Q: A glutamate on one strand of the target meets both a histidine and an arginine of the antibody. What are these two proteins?

The target, a MoaD/ThiS family protein from Thermofilum: MRLLEVTVKYISLFRDITARREEVVELPEGARLQDLVNLLSERYSGLKEYLERGDFVALVNGKVAELEEELLGNSEVVLMPPISGG

The starting antibody Fv: VH: EVQLVESGGGLVQPGGSLRLSCAASGFKFVTRVKHWVRQAPGKGLEWVAATILLLNLTTYADSVKGRFTISADTSKNTAYLQMNSLRAEDTAVYYCARRGDDGPYAFAYWGQGTLVTVSS VL: DIQMTQSPSSLSASVGDRVTITCRASQSNSKFLAWYQQKPGKAPKLLIYSTSKLASGVPSRFSGSRSGTDFTLTISSLQPEDFATYYCQQSSDNTTFGQGTKVEIK

In silico complex, binder last:
Amino acid sequence: MRLLEVTVKYISLFRDITARREEVVELPEGARLQDLVNLLSERYSGLKEYLERGDFVALVNGKVAELEEELLGNSEVVLMPPISGG
Amino acid sequence: EVQLVESGGGLVQPGGSLRLSCAASGFKFVTRVKHWVRQAPGKGLEWVAATILLLNLTTYADSVKGRFTISADTSKNTAYLQMNSLRAEDTAVYYCARRGDDGPYAFAYWGQGTLVTVSS
Amino acid sequence: DIQMTQSPSSLSASVGDRVTITCRASQSNSKFLAWYQQKPGKAPKLLIYSTSKLASGVPSRFSGSRSGTDFTLTISSLQPEDFATYYCQQSSDNTTFGQGTKVEIK
Repeated sequence: MRLLEVTVKYISLFRDITARREEVVELPEGARLQDLVNLLSERYSGLKEYLERGDFVALVNGKVAELEEELLGNSEVVLMPPISGG
Repeated sequence: EVQLVESGGGLVQPGGSLRLSCAASGFKFVTRVKHWVRQAPGKGLEWVAATILLLNLTTYADSVKGRFTISADTSKNTAYLQMNSLRAEDTAVYYCARRGDDGPYAFAYWGQGTLVTVSS
Repeated sequence: DIQMTQSPSSLSASVGDRVTITCRASQSNSKFLAWYQQKPGKAPKLLIYSTSKLASGVPSRFSGSRSGTDFTLTISSLQPEDFATYYCQQSSDNTTFGQGTKVEIK
């Protein structure tokens, strides 16, 4: 099989929009964070405008990640809105 | 209210072809992986193929690679399994299945299955 | 590839008995194991996911556990509706199922 699964955790507003704290998402081997973001924006219409505008922070296994980051199986991806310090 | 309904099974001769359908409802069709799992009469379960349409991925078990292909009609929320060069060992009930939302690597949703019989 | 060896292949038990079914993984790195119940003529039904977590609507008499490479499904008090075949499933590198255990009730 050439599929992997990652756990996505939703924080703050994104938890409210998705109505869940976390979920497991199936992705092809070699998928990048961009692929996950695209998939979630289509799965959840309420996320789409935030994700397309770049109004989010992603942590992959506890580290801030860029859209080009390759995801490995069983990775943890945390998605949250950006927090303005003022 | 996730629902999966298979159809298109029947009797076919070795070397023949058959197309199965998996009609889906209750979820965002293009963002979810659709899986095909088969069960030969009196035997266990065998994963066959999967597709995620949004990312243009299809993947197949070695036993069917080159003979089976997946396609879909997104306007009908239906995936198809085109089975060519059928052999007696392809005789099985074919299920389409989907992973659950909460549990990793587990199939929470199954259709009722459709029987394919390949015999001379 | 990870192979799943399921035992026993069949068993007979009485209503009220405690039933134990084991799946052994060929490698120790699998931690996402599911159990399914299948009755004749029906699709499999998910019972347990992630080794020990009960799927929605599944009676609490079903439980799952792990010791090393051995995964166990337990039915604490067998009921007449538990007549079925049970399969384990793992998906670390690929999706593979155990060969099944048929539970017969007198």

A: That glutamate is the target's Glu26, in a site spanning strands, loops and a helix. HC and LC mark the antibody's heavy and light chains, each numbered sequentially. All structures and binding outcomes here are computed predictions, not measurements.

Q: What does HC R32D, in CDR-H1, do?

A: It is predicted to be very damaging. HC Arg32 packs on the target's Arg43, despite the like charges of Arg43 and Arg20. Aspartate looks complementary, yet no reliable binding pose emerges. Perhaps a large side chain matters more here than charge.

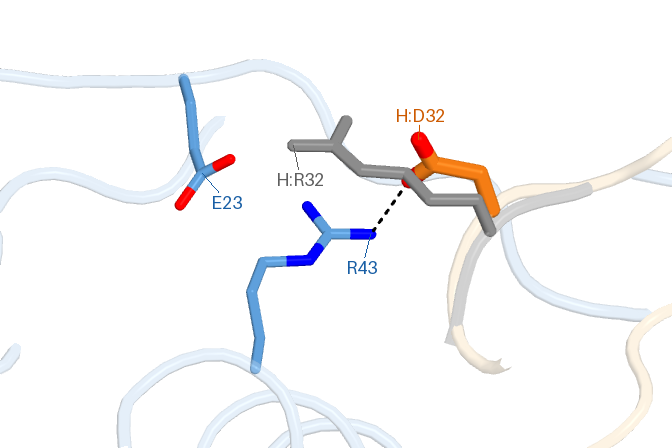
HC R32D near the target's Glu23 and Arg43, with the old side chain gray, the new one orange and target residues blue. In every panel, a dashed line is a polar contact in that particular model; the text counts only contacts that most of the models share.

Q: And HC L55H, in CDR-H2?

A: The design is predicted to bind far worse. HC Leu55 rests on the target's Pro28, whereas histidine leaves the complex uncertain. A polar ring probably suits this greasy spot poorly.

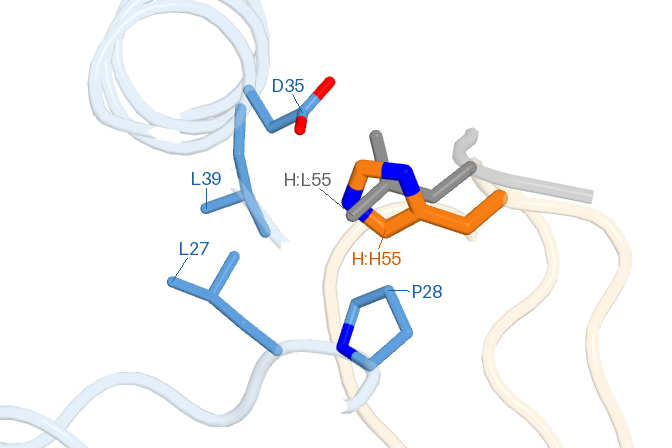
HC L55H beside the target's Leu27, Pro28, Asp35 and Leu39.

Q: What about HC L55F?

A: This swap is predicted to be helpful, and it joins the best design so far. Phenylalanine keeps the target's Pro28 and also reaches Leu27, Asp35 and Leu39. Although a few contacts elsewhere slip, the broad nonpolar ring seems to fill this patch better.

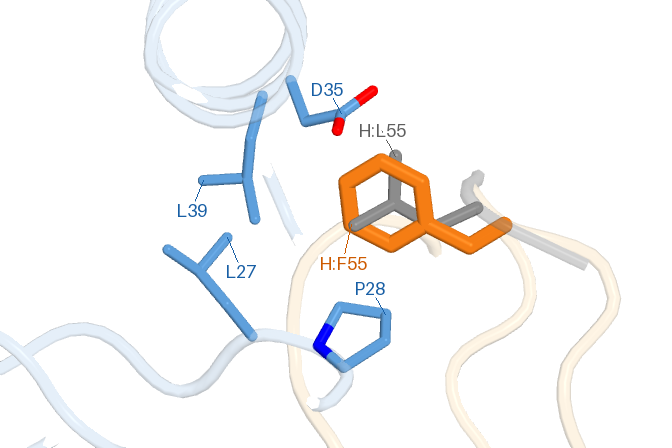
HC L55F with the target's Leu27, Pro28, Asp35 and Leu39.

Q: How do HC T31Q, H35F, P104N and Y105R fare together?

A: They are predicted to be very harmful. Beforehand, HC Thr31 hydrogen-bonds to the target's Arg43, HC His35 to Glu26, and HC Tyr105 to Glu5 and Asn74, while HC Pro104 lies against Val24. The variant has no dependable pose, and no single swap can be blamed.

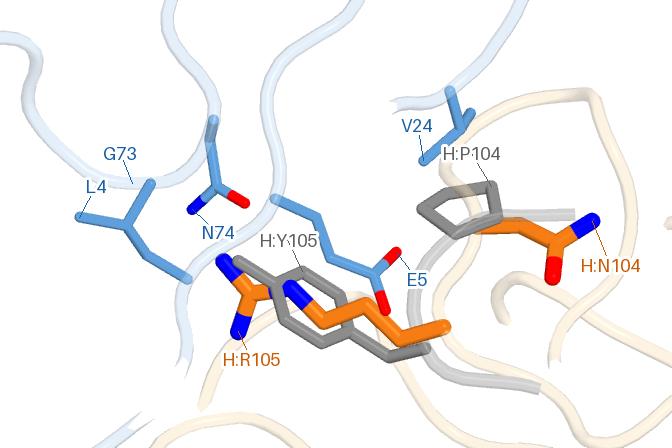
HC Y105R and P104N, overlaid on the earlier pose, near the target's Glu5, Val24 and Asn74.

Q: What of HC A50K, D101V, P104I and Y105W?

A: Binding is predicted to be much weaker, with no convincing pose. Valine cannot keep the salt bridge from HC Asp101 to the target's Arg20, and lysine adds charge where HC Ala50 grazes Leu3. Either could hurt, as could the altered packing against Val24 and Glu5.

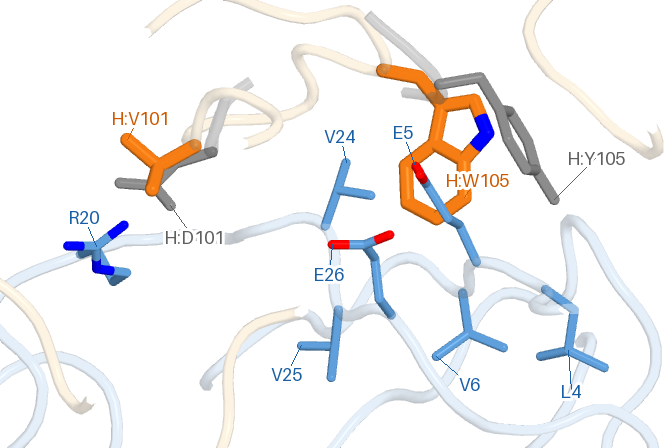
HC Y105W and D101V, overlaid on the earlier pose, near the target's Glu5, Arg20 and Val24.

Q: What does LC F32V do in CDR-L1?

A: It is predicted to be harmless, though not an improvement to keep. LC Phe32 leans on the target's Asn74. Valine loses that contact, and HC Tyr105 loses its hydrogen bond there, so this edge appears to contribute little.

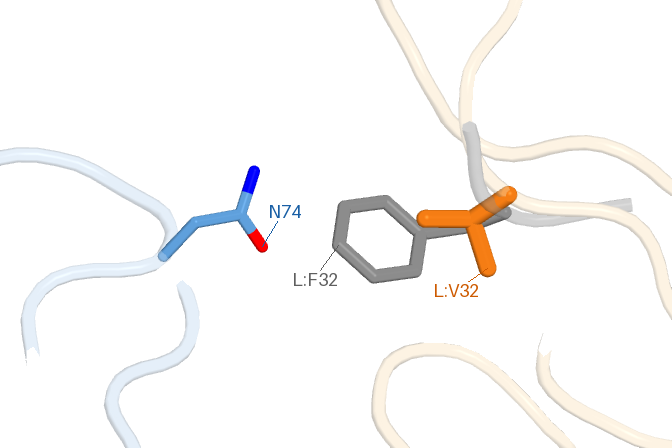
LC F32V beside the target's Asn74.

Q: And HC F55W, L57F and Y105N with LC F32H?

A: That combination is predicted to bind worse. HC Trp55 touches the same residues as phenylalanine, and HC Phe57 adds the target's Leu3 to Met1 and Pro28. However, HC Asn105 only brushes Glu5, LC His32 leaves Asn74, and HC Asp101 loses a backbone hydrogen bond to Val24. The cost cannot be assigned to one swap.

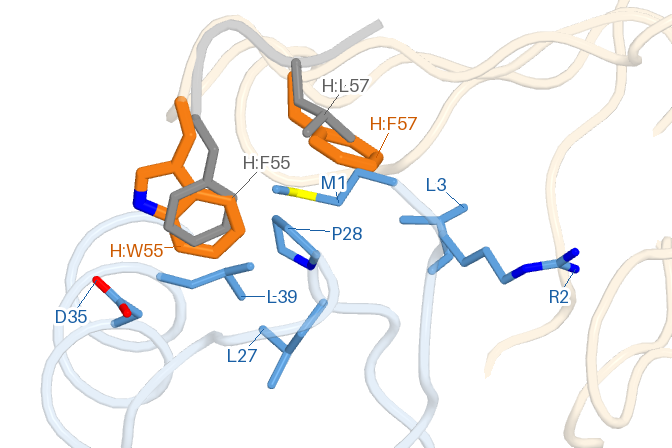
HC F55W and L57F against the target's Met1, Leu3, Leu27, Pro28, Asp35 and Leu39.

Q: How about HC D102N and Y105R, in CDR-H3?

A: The pair is predicted to be tolerated, without gain, and is not kept. HC residue 102 skims the target's Val24 either way. Like tyrosine, HC Arg105 packs on Glu5, bonds to it through the backbone and hydrogen-bonds to Asn74, so the aromatic ring seems dispensable.

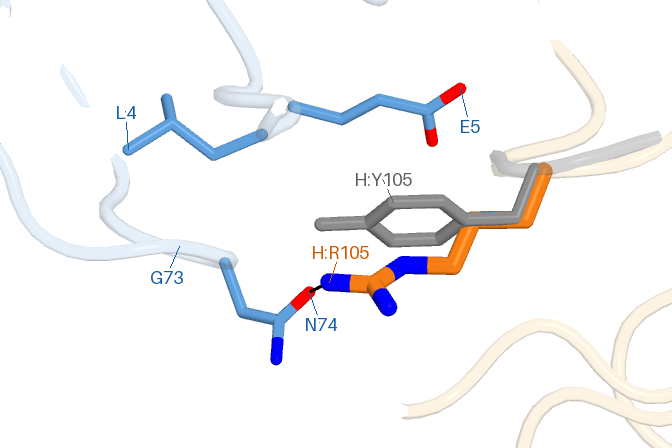
HC Y105R near the target's Glu5 and Asn74.

Q: What happens with HC R99W?

A: It is far inferior by the score. HC Arg99, in CDR-H3, forms salt bridges with the target's Glu5 and Glu26. Tryptophan is bulky and neutral, and gives no trustworthy pose, suggesting that this acidic pair needs a positive partner.

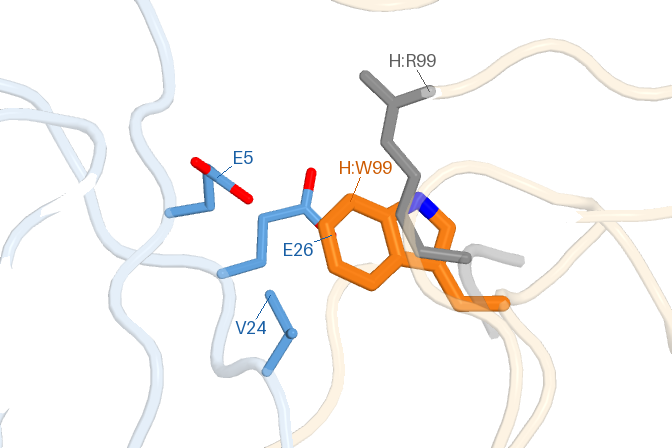
HC R99W with the target's Glu5, Val24 and Glu26.

Q: And HC T31N with H35F?

A: These are predicted to be severely damaging, leaving the pose unresolved. HC Thr31 fits against the target's Leu39, Glu42 and Arg43, and asparagine may fit differently. Phenylalanine cannot replace the hydrogen bond from HC His35 to Glu26. Either loss could be responsible.

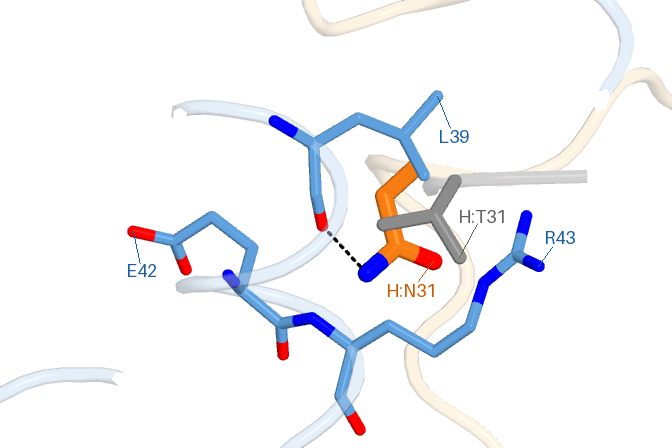
HC T31N beside the target's Leu39, Glu42 and Arg43.

Q: What about HC V33I, F55L, D101V and D102E?

A: The variant is predicted to bind far more weakly and finds no settled pose. It enlarges HC Val33, which touches the target's Leu3 and Glu26, gives up the ring on Pro28, removes the charge facing Arg20 and lengthens a side chain near Val24. HC Leu55 supports a pose in the starting design, so that reversal is unlikely to explain everything.

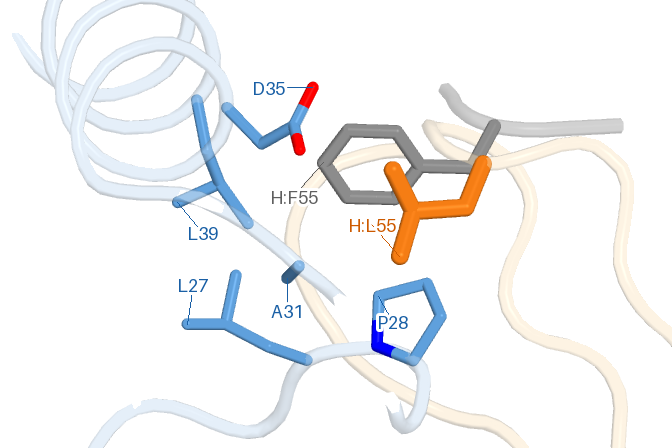
HC F55L, overlaid on the earlier pose, near the target's Leu27, Pro28, Asp35 and Leu39.

Q: What does LC N94D do in CDR-L3?

A: It is predicted to be neutral and is left behind. LC Asn94 scarcely reaches the target's Arg2, and aspartate makes no lasting contact despite its opposite charge.

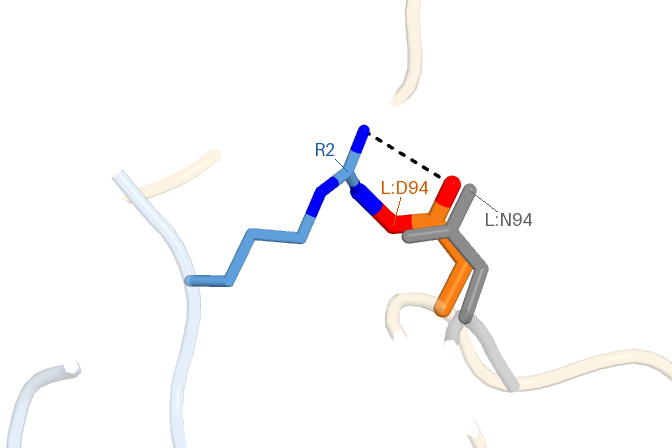
LC N94D near the target's Arg2.

Q: And HC H35W with F55K?

A: Together they are predicted to be very harmful, with no clear pose. Tryptophan may crowd the spot where HC His35 bonds to the target's Glu26, while lysine brings charge to the largely nonpolar patch under HC Phe55. Their effects cannot be separated.

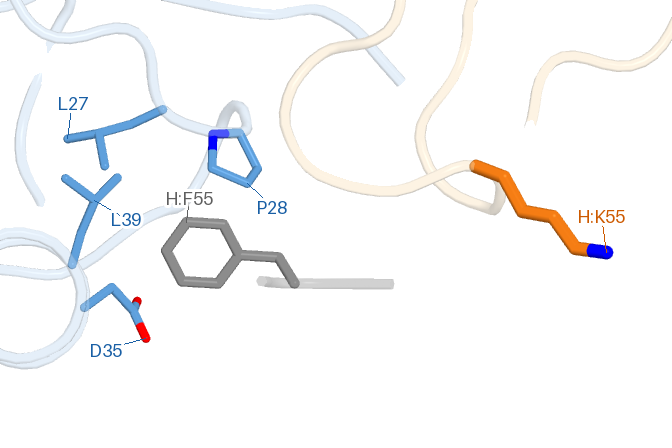
HC F55K, overlaid on the earlier pose, near the target's Leu27, Pro28, Asp35 and Leu39.

Q: How do HC V33A and R99K fare?

A: They are predicted to be advantageous, and both enter the best design so far. HC Lys99 preserves the salt bridges to the target's Glu5 and Glu26. HC Ala33 releases Leu3 but still touches Glu26, and HC Ile52 now packs on Leu3, Glu26 and Leu27. Smaller side chains may let the surfaces settle closer, though neither swap is tested alone.

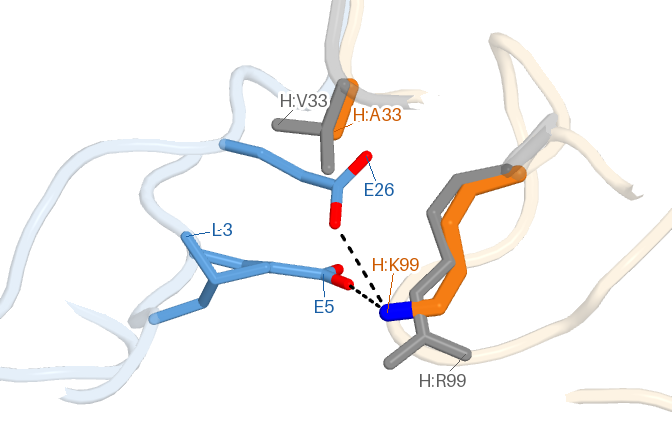
HC R99K and V33A with the target's Leu3, Glu5 and Glu26.

Q: What about a round of HC V30R, R32Y and Y105N with LC S92A?

A: This design is predicted to bind more tightly, and all four swaps are kept. HC Arg30 makes a salt bridge to the target's Glu42, where valine had no steady contact. HC Tyr32 gives up a salt bridge to Glu23 but still packs on Arg43, now without like-charge repulsion. HC Asn105 retains only packing on Glu5, and LC residue 92 stays out of contact. The CDR-H1 changes plausibly drive the gain, but nothing isolates them.

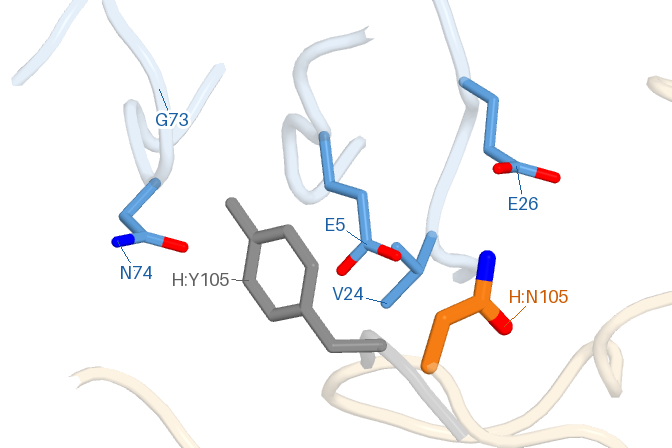
HC Y105N near the target's Glu5, Val24, Glu26 and Asn74.

Q: Which design is best overall?

A: That last one, carrying HC V30R, R32Y, V33A, L55F, R99K and Y105N plus LC S92A. It is predicted to bind far better than the start, with a confidently modelled interface.

Its sequence: VH: EVQLVESGGGLVQPGGSLRLSCAASGFKFRTYAKHWVRQAPGKGLEWVAATILLFNLTTYADSVKGRFTISADTSKNTAYLQMNSLRAEDTAVYYCARKGDDGPNAFAYWGQGTLVTVSS VL: DIQMTQSPSSLSASVGDRVTITCRASQSNSKFLAWYQQKPGKAPKLLIYSTSKLASGVPSRFSGSRSGTDFTLTISSLQPEDFATYYCQQSADNTTFGQGTKVEIK

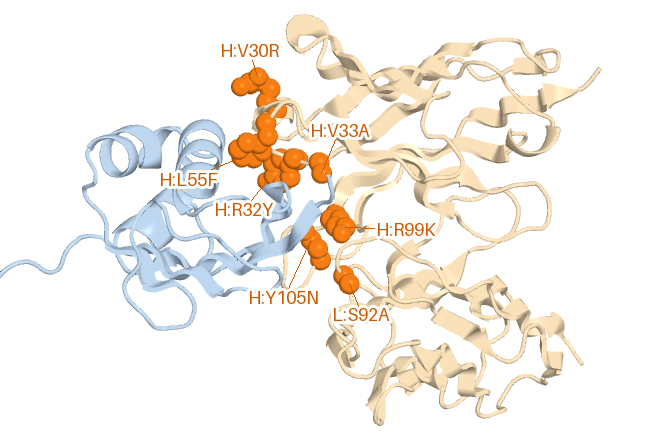
The final complex, with the target pale blue, the binder pale orange and side chains that differ from the start as orange spheres.

Q: So what does this target want from a binder?

A: The predictions favor a positive side chain at HC 99 for the target's Glu5 and Glu26, and a nonpolar ring at HC 55 over Leu27, Pro28 and Leu39. With less certainty, they favor a small residue at HC 33, arginine at HC 30 facing Glu42, and a large neutral residue at HC 32 against Arg43. HC Thr31, His35 and Asp101 look worth keeping for their polar bonds, although they are only ever changed alongside other residues.

The predictions argue against aspartate at HC 32, histidine at HC 55 and tryptophan at HC 99. HC 105 and the LC positions tried appear more forgiving.